# Changing side chains on a minibinder for a MarR family regulator

A lone cysteine sat midway along the binding site, within a helical stripe of hydrophobic side chains bordered by charged ones. It belonged to the target, a MarR family EPS-associated transcriptional regulator from Pseudomonadota. The binder was a 67-residue minibinder with two helices.

Target sequence: MEMSLSTERALNLLRVIEKAEEISQRELAEQVDVSLGTANQTIRALVGAGILETNIVTTSKGKRGQTYHLTAVGKEQRKELAKERIQECMSEIQQLTSEVDTLQREI

Starting binder sequence: SVAEEIARAIRRLARILESQLRALEAQPGNGERDNEVVQSDADIAVEVSRDFAHQERRLRRLRRELQ

Computed backbone of the complex, before any changes:
């Protein structure tokens, strides 16, 4: 799966992964409130795109697990998504400002 | 009035966004600030998006009450 998520969803997903530092697929699914299958598909797409990389770790309980981290490409992508989202918000603010101005004139 | 409060809140959000965009564009390439800066810009964008949605909901409520 390619990175075709909305800018806001993609940014939030990458934020969750980076803040967790060591996140499993199950933890991601729980935190973002999606199915485990959706989390799996998303992670595989991001690893395939070079945005995430996989690490094998041993948990404190002795179990082997996988965590995911942003690559340098992933950090650049997150920065560009943040800029894009900010520009989208500025455009939406112009529209909302016009609506408020119209309402104020009617009062 | 509520409309004036919403307008002021929206203008504050616009100033925050402009400041953050300027900061992101002014950042040097690699090597000076790394993980902390990238995390901060994502956090701010998410928080601003949340605040904007809140003001949009307030405006929709106000419009319904006046109609």
């Amino acid at each position: 799966m390619e990175m075709s998520l909305s800018t806001e969803r993609a940014l939030n997903l990458l934020r969750v992964i980076e803040k967790a530092e060591e996140i499993s697929q199950r933890e991601l699914a729980e935190q973002v409130d999606v199915s485990l299958g959706t989390a799996n598909q998303t992670i595989r797409a991001l690893v395939g795109a070079g945005i995430l990389e996989t690490n094998i770790v041993t948990t404190s309980k002795g179990k082997r697990g996988q965590t995911y981290h942003l690559t340098a490409v992933g950090k650049e992508q997150r920065k560009e998504l943040a800029k894009e989202r900010i520009q989208e918000c500025m455009s939406e603010i112009q529209q909302l400002t016009s609506e408020v101005d119209t309402l104020q004139r009617e009062i | 009035s509520v409309a004036e409060e919403i307008a002021r809140a929206i203008r504050r959000l616009a100033r925050i966004l402009e400041s953050q965009l300027r900061a992101l564009e002014a950042q040097p390439g690699n090597g000076e600030r790394d993980n902390e800066v990238v995390q901060s810009d994502a956090d701010i964008a998410v928080e601003v998006s949340r605040d904007f949605a809140h003001q949009e909901r307030r405006l929709r409520r106000l419009r319904r009450e006046l109609q």

All structures and binding outcomes here were computed rather than measured. Each trial was compared with the parent sequence, the best design up to that point, and every change was made in the binder.

## Trial 1: V46W

V46, on helix 2, rested against target L11. With V46W, the complex was predicted to be about as stable as before. The tryptophan reached target E8, N12 and R15 instead, while binder R63 lost its salt bridge to target E99. Gains and losses may have cancelled, and the parent sequence was kept.

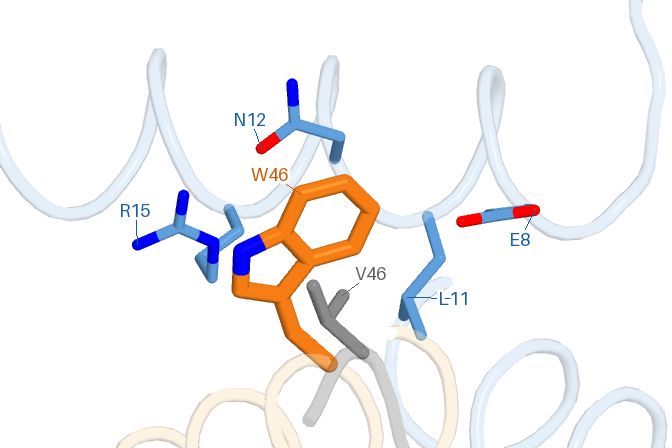
V46W beside target E8, L11, N12 and R15, with the old side chain gray, the new one orange and target residues blue. Each close-up shows one of several predicted models, with close polar atoms joined by dashes; the text follows the consensus of the predictions, so the two can differ.

## Trial 2: A7Y+D41Q+R50E

A7, on helix 1, grazed target V100, while D41 and R50 on helix 2 had no steady partners. With A7Y+D41Q+R50E, the modelled association deteriorated. No reliable pose emerged, so contacts could not explain the result, and the changes were dropped.

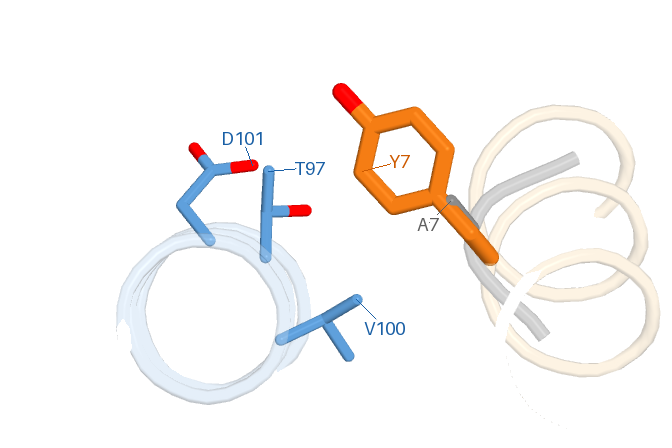
A7Y near target T97, V100 and D101.

## Trial 3: A42S+D43L+L59D

On helix 2, A42 brushed target L11 and R78, D43 formed salt bridges with target R15 and K19, and L59 lay against target L96 and V100. For A42S+D43L+L59D, binding was expected to decrease. The variant could not be placed reliably and was discarded. Removing a charge partner or putting a carboxylate against hydrophobic side chains could each have been costly.

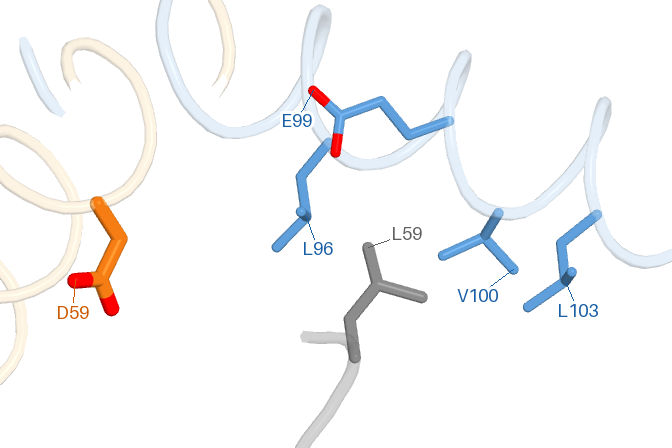
L59D, laid onto the parent's pose, near target L96, E99, V100 and L103.

## Trial 4: L17P+H54F

L17, on helix 1, covered target I86, C89 and M90, whereas H54 on helix 2 made no lasting contact. With L17P+H54F, the complex was predicted to be less stable, and the parent sequence stayed. The pose was uncertain. Proline disrupts helices and was the likelier cause, although it was not tested alone.

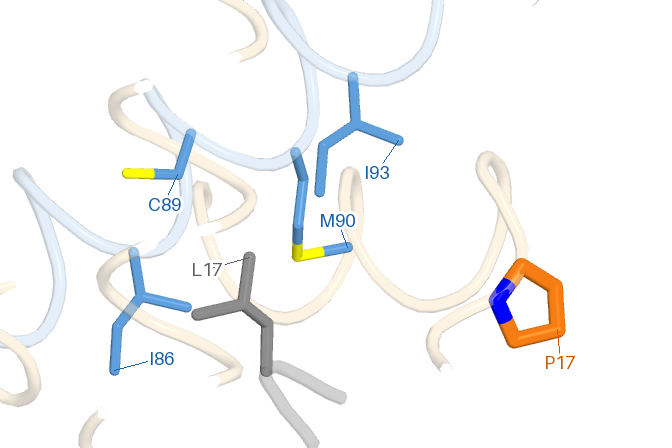
L17P, laid onto the parent's pose, facing target I86, C89, M90 and I93.

## Trial 5: V46G+E56F

On helix 2, V46 touched target L11 and E56 leaned on target L96. With V46G+E56F, the computed association weakened, so neither was kept. There was no dependable pose to inspect, but glycine may have removed packing and loosened the helix, or phenylalanine may have fitted poorly.

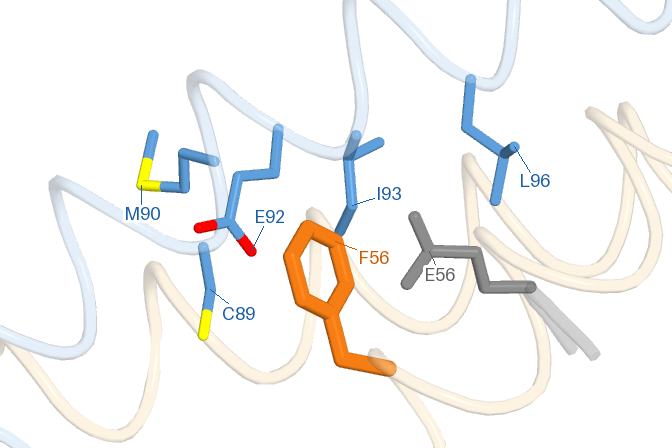
E56F, laid onto the parent's pose, near target C89, E92, I93 and L96.

## Trial 6: L21M+L59H

L21, on helix 1, met target K83, and L59 met target L96 and V100. Binding of L21M+L59H was expected to fall below that of the parent sequence, which was retained. The model gave no clear placement. As in trial 3, a more polar residue at 59 may have suited its hydrophobic neighbours poorly, but neither trial isolated it.

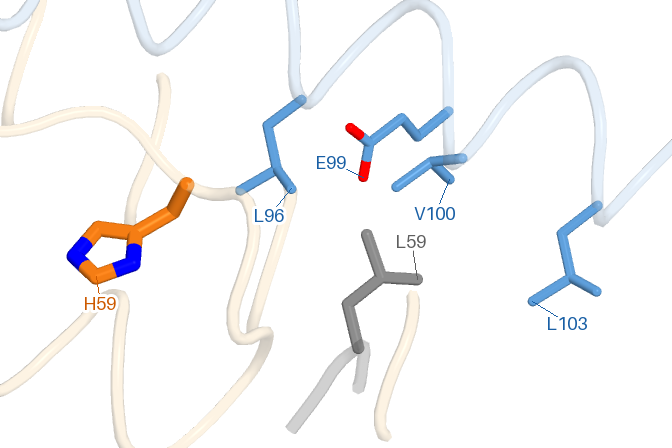
L59H, laid onto the parent's pose, beside target L96, E99, V100 and L103.

## Trial 7: S40M+L62I

On helix 2, S40 had no steady partner and L62 contacted target L103. With S40M+L62I, the predicted complex was less stable, and the pair was set aside. No trustworthy pose explained why. Even leucine to isoleucine can matter, because it moves the side chain's branch closer to the backbone.

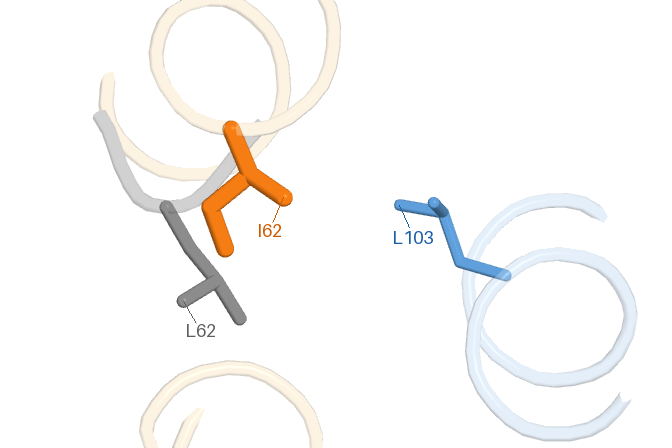
L62I beside target L103.

## Trial 8: I10W+Q39D+F52H

I10 on helix 1 and F52 on helix 2 shared target I93 and L96. F52 also touched target E92, and Q39 touched target K19. With I10W+Q39D+F52H, the modelled association worsened, and all three were dropped. The pose was unresolved, although extra bulk at 10 or polarity at 52 could have disturbed the shared patch.

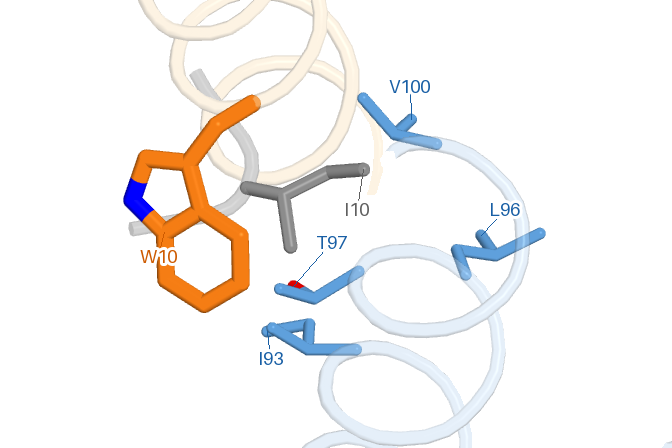
I10W near target I93, L96, T97 and V100.

## Trial 9: L62S+R63D

Near the end of helix 2, L62 lay against target L103 and R63 paired with target E99. For L62S+R63D, binding was expected to decrease, leaving the parent sequence in place. No firm pose was obtained. Serine offered little hydrophobic surface, and aspartate may have repelled target E99.

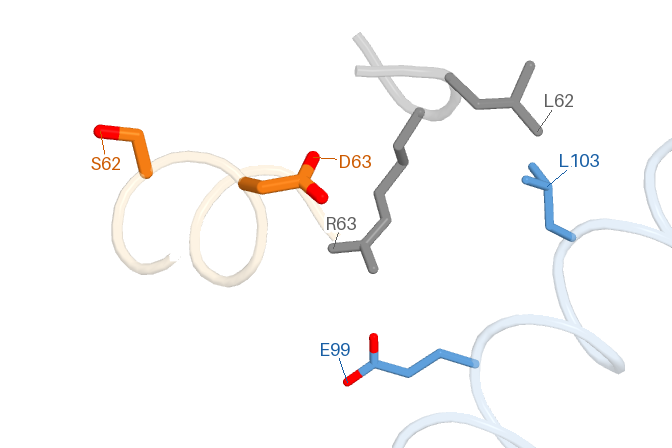
L62S+R63D, laid onto the parent's pose, beside target E99 and L103.

## Trial 10: Q27Y

Q27, in the binder's loop, only brushed target K79. With Q27Y, the predicted stability of the complex was about unchanged. Tyrosine made the same glancing contact, probably burying too little surface to matter, and was not adopted.

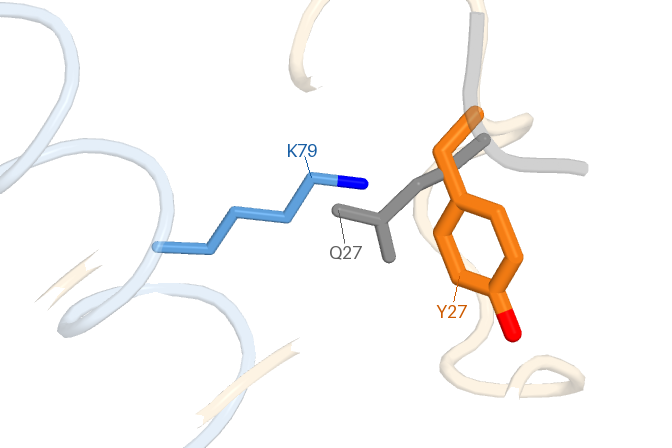
Q27Y near target K79.

## Trial 11: I10L

I10 sat against target I93 and L96. With I10L, the modelled association improved greatly, and this variant became the parent sequence.

Leucine kept both contacts and added target T97. Elsewhere, binder I6 reached target V100, V38 reached target R15, and Q27 gained a backbone hydrogen bond with target K79. The D43 salt bridge to target R15 and the S49 hydrogen bond to target R85 were lost. Because leucine and isoleucine are the same size, the benefit probably came from shape or from leucine's greater preference for helices.

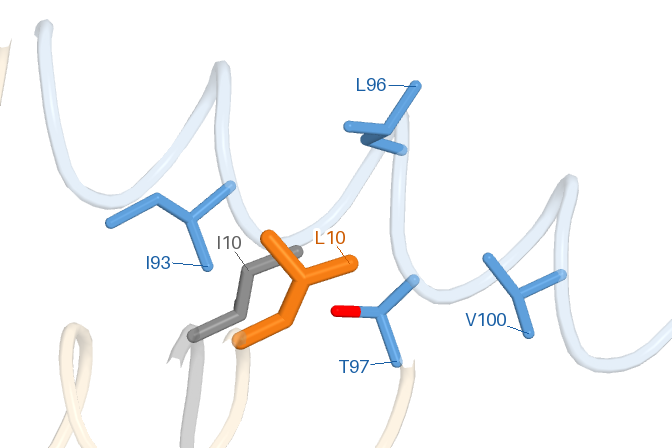
I10L facing target I93, L96, T97 and V100.

## Trial 12: D41V

In the new parent sequence, D41 formed a salt bridge with target R15. For D41V, binding was expected to stay about level, and the parent was retained. Valine settled against target I86, binder D34 paired with target K79, and N35 engaged target E18 and K75, while V38 left target R15. The new contacts apparently just repaid the lost ones.

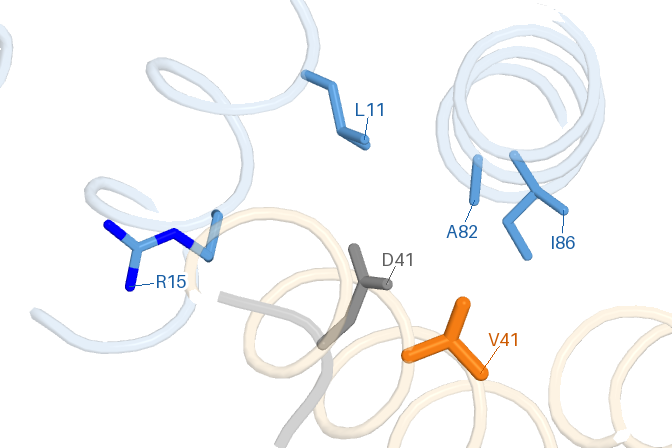
D41V among target L11, R15, A82 and I86.

## Trial 13: D41V+F52I+E56R

D41 paired with target R15, F52 covered target E92, I93 and L96, and E56 touched target L96. With D41V+F52I+E56R, the complex was predicted to be more stable, and all three changes were carried forward.

I52 contacted target C89, E92 and I93, while R56 kept target L96 and formed a salt bridge with target E92. V41 only grazed target A82 and I86. The D34 and N35 contacts of trial 12 reappeared, though others were lost, including L10 with target T97. Since D41V alone was neutral, the gain probably required one or both of the other changes. Replacing a negative charge near target E92 with a positive one was a plausible contribution.

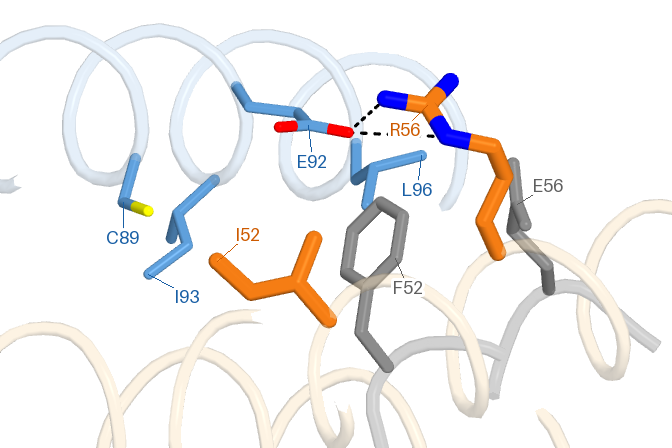
F52I+E56R beside target C89, E92, I93 and L96.

## Trial 14: L10H+Q20I

On helix 1, L10 lay against target I93 and L96, and Q20 scarcely reached target I86. With L10H+Q20I, the computed association improved, giving a new parent sequence.

Histidine preserved the packing and hydrogen-bonded to target T97, while I20 rested on target I86. Along the same helix, L13, L21 and L24 gained target I93, M90 and K79, respectively. Losses included the D43 salt bridge to target K19. Helix 1 may have seated more closely, but neither change could be credited separately.

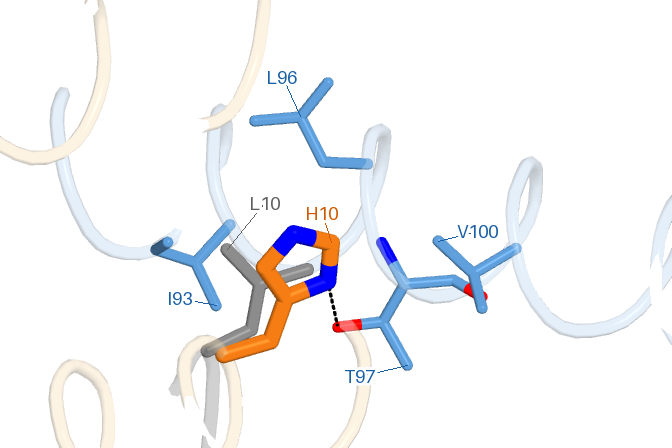
L10H facing target I93, L96, T97 and V100.

## Trial 15: A3L+E4D+Q39Y

At the start of helix 1, A3 touched target Q104 and E4 grazed it. Q39 lay against target R15 and E18, hydrogen-bonding to the target's R15 backbone and R78. For A3L+E4D+Q39Y, binding was expected to decrease sharply, and the variant was discarded.

L3 spread across target L103, Q104 and I107. Y39 contacted target E18 and K19 without the glutamine's hydrogen bonds, and H10 lost its bond to target T97. These polar losses may have outweighed the added packing.

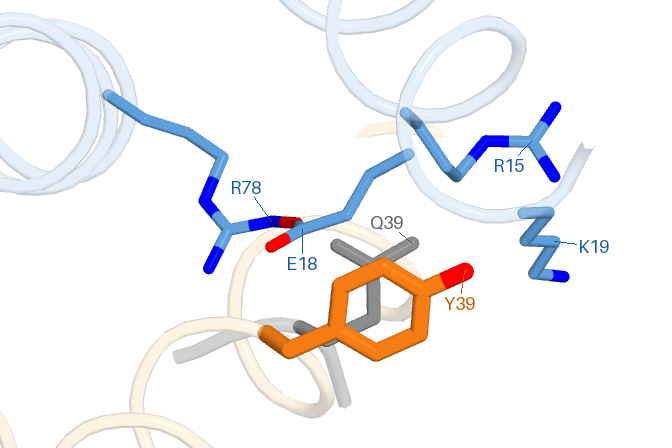
Q39Y among target R15, E18, K19 and R78.

## Trial 16: A3L+V46E+L62M

A3 met target Q104, V46 nestled against target L11, N12 and R15, and L62 touched target L103. With A3L+V46E+L62M, the complex was predicted to be far less stable, so the parent sequence stood.

L3 reached target V100, L103 and Q104, and M62 kept target L103, but E46 merely brushed target E8. Despite some new contacts along helix 1, H10 lost target I93 and T97, and L17 lost target I86. Glutamate may have been unwelcome beside target E8. Alternatively, A3L, shared with trial 15, may have shifted helix 1.

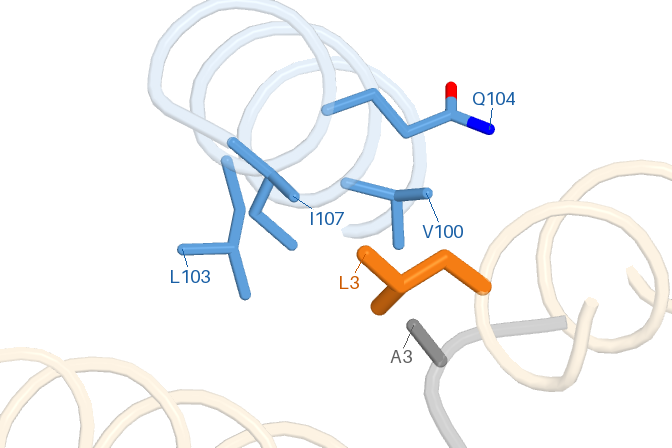
A3L near target V100, L103, Q104 and I107.

## What the target favored

The best design came from trial 14 and carried I10H+Q20I+D41V+F52I+E56R relative to the start. It was predicted to bind far better than the starting design, with a confidently modelled interface.

Final binder sequence: SVAEEIARAHRRLARILESILRALEAQPGNGERDNEVVQSVADIAVEVSRDIAHQRRRLRRLRRELQ

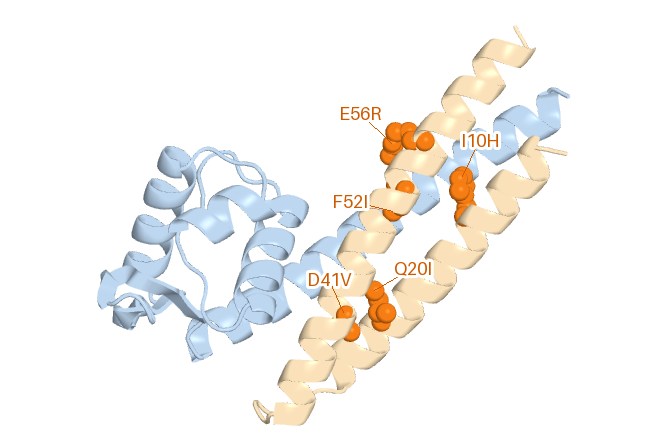
The final complex, with the target pale blue, the binder pale orange and side chains that differ from the start as orange spheres.

The predictions favored hydrophobic cover along the target's stripe: binder L17, I20 and L21 over target I86, C89 and M90, binder L13 and I52 at target I93, and binder L59, L62 and L66 along target V100, L103 and I107. Position 10 gave the clearest evidence, with leucine much preferred to isoleucine. Histidine, bonded to target T97, also served there alongside I20.

At the edges, the favored design used polar side chains: N35 and Q39 hydrogen-bonded to target R78, D43 paired with target R15, and R63 paired with target E99. Arginine was retained at 56, although its salt bridge to target E92 did not persist in the final model.

The predictions disfavored variants with proline at 17, tryptophan at 10, polar residues at 59 or 62, glycine or glutamate at 46, tyrosine at 39, or leucine at 3. Each came with other changes, so these remained cautions about likely causes.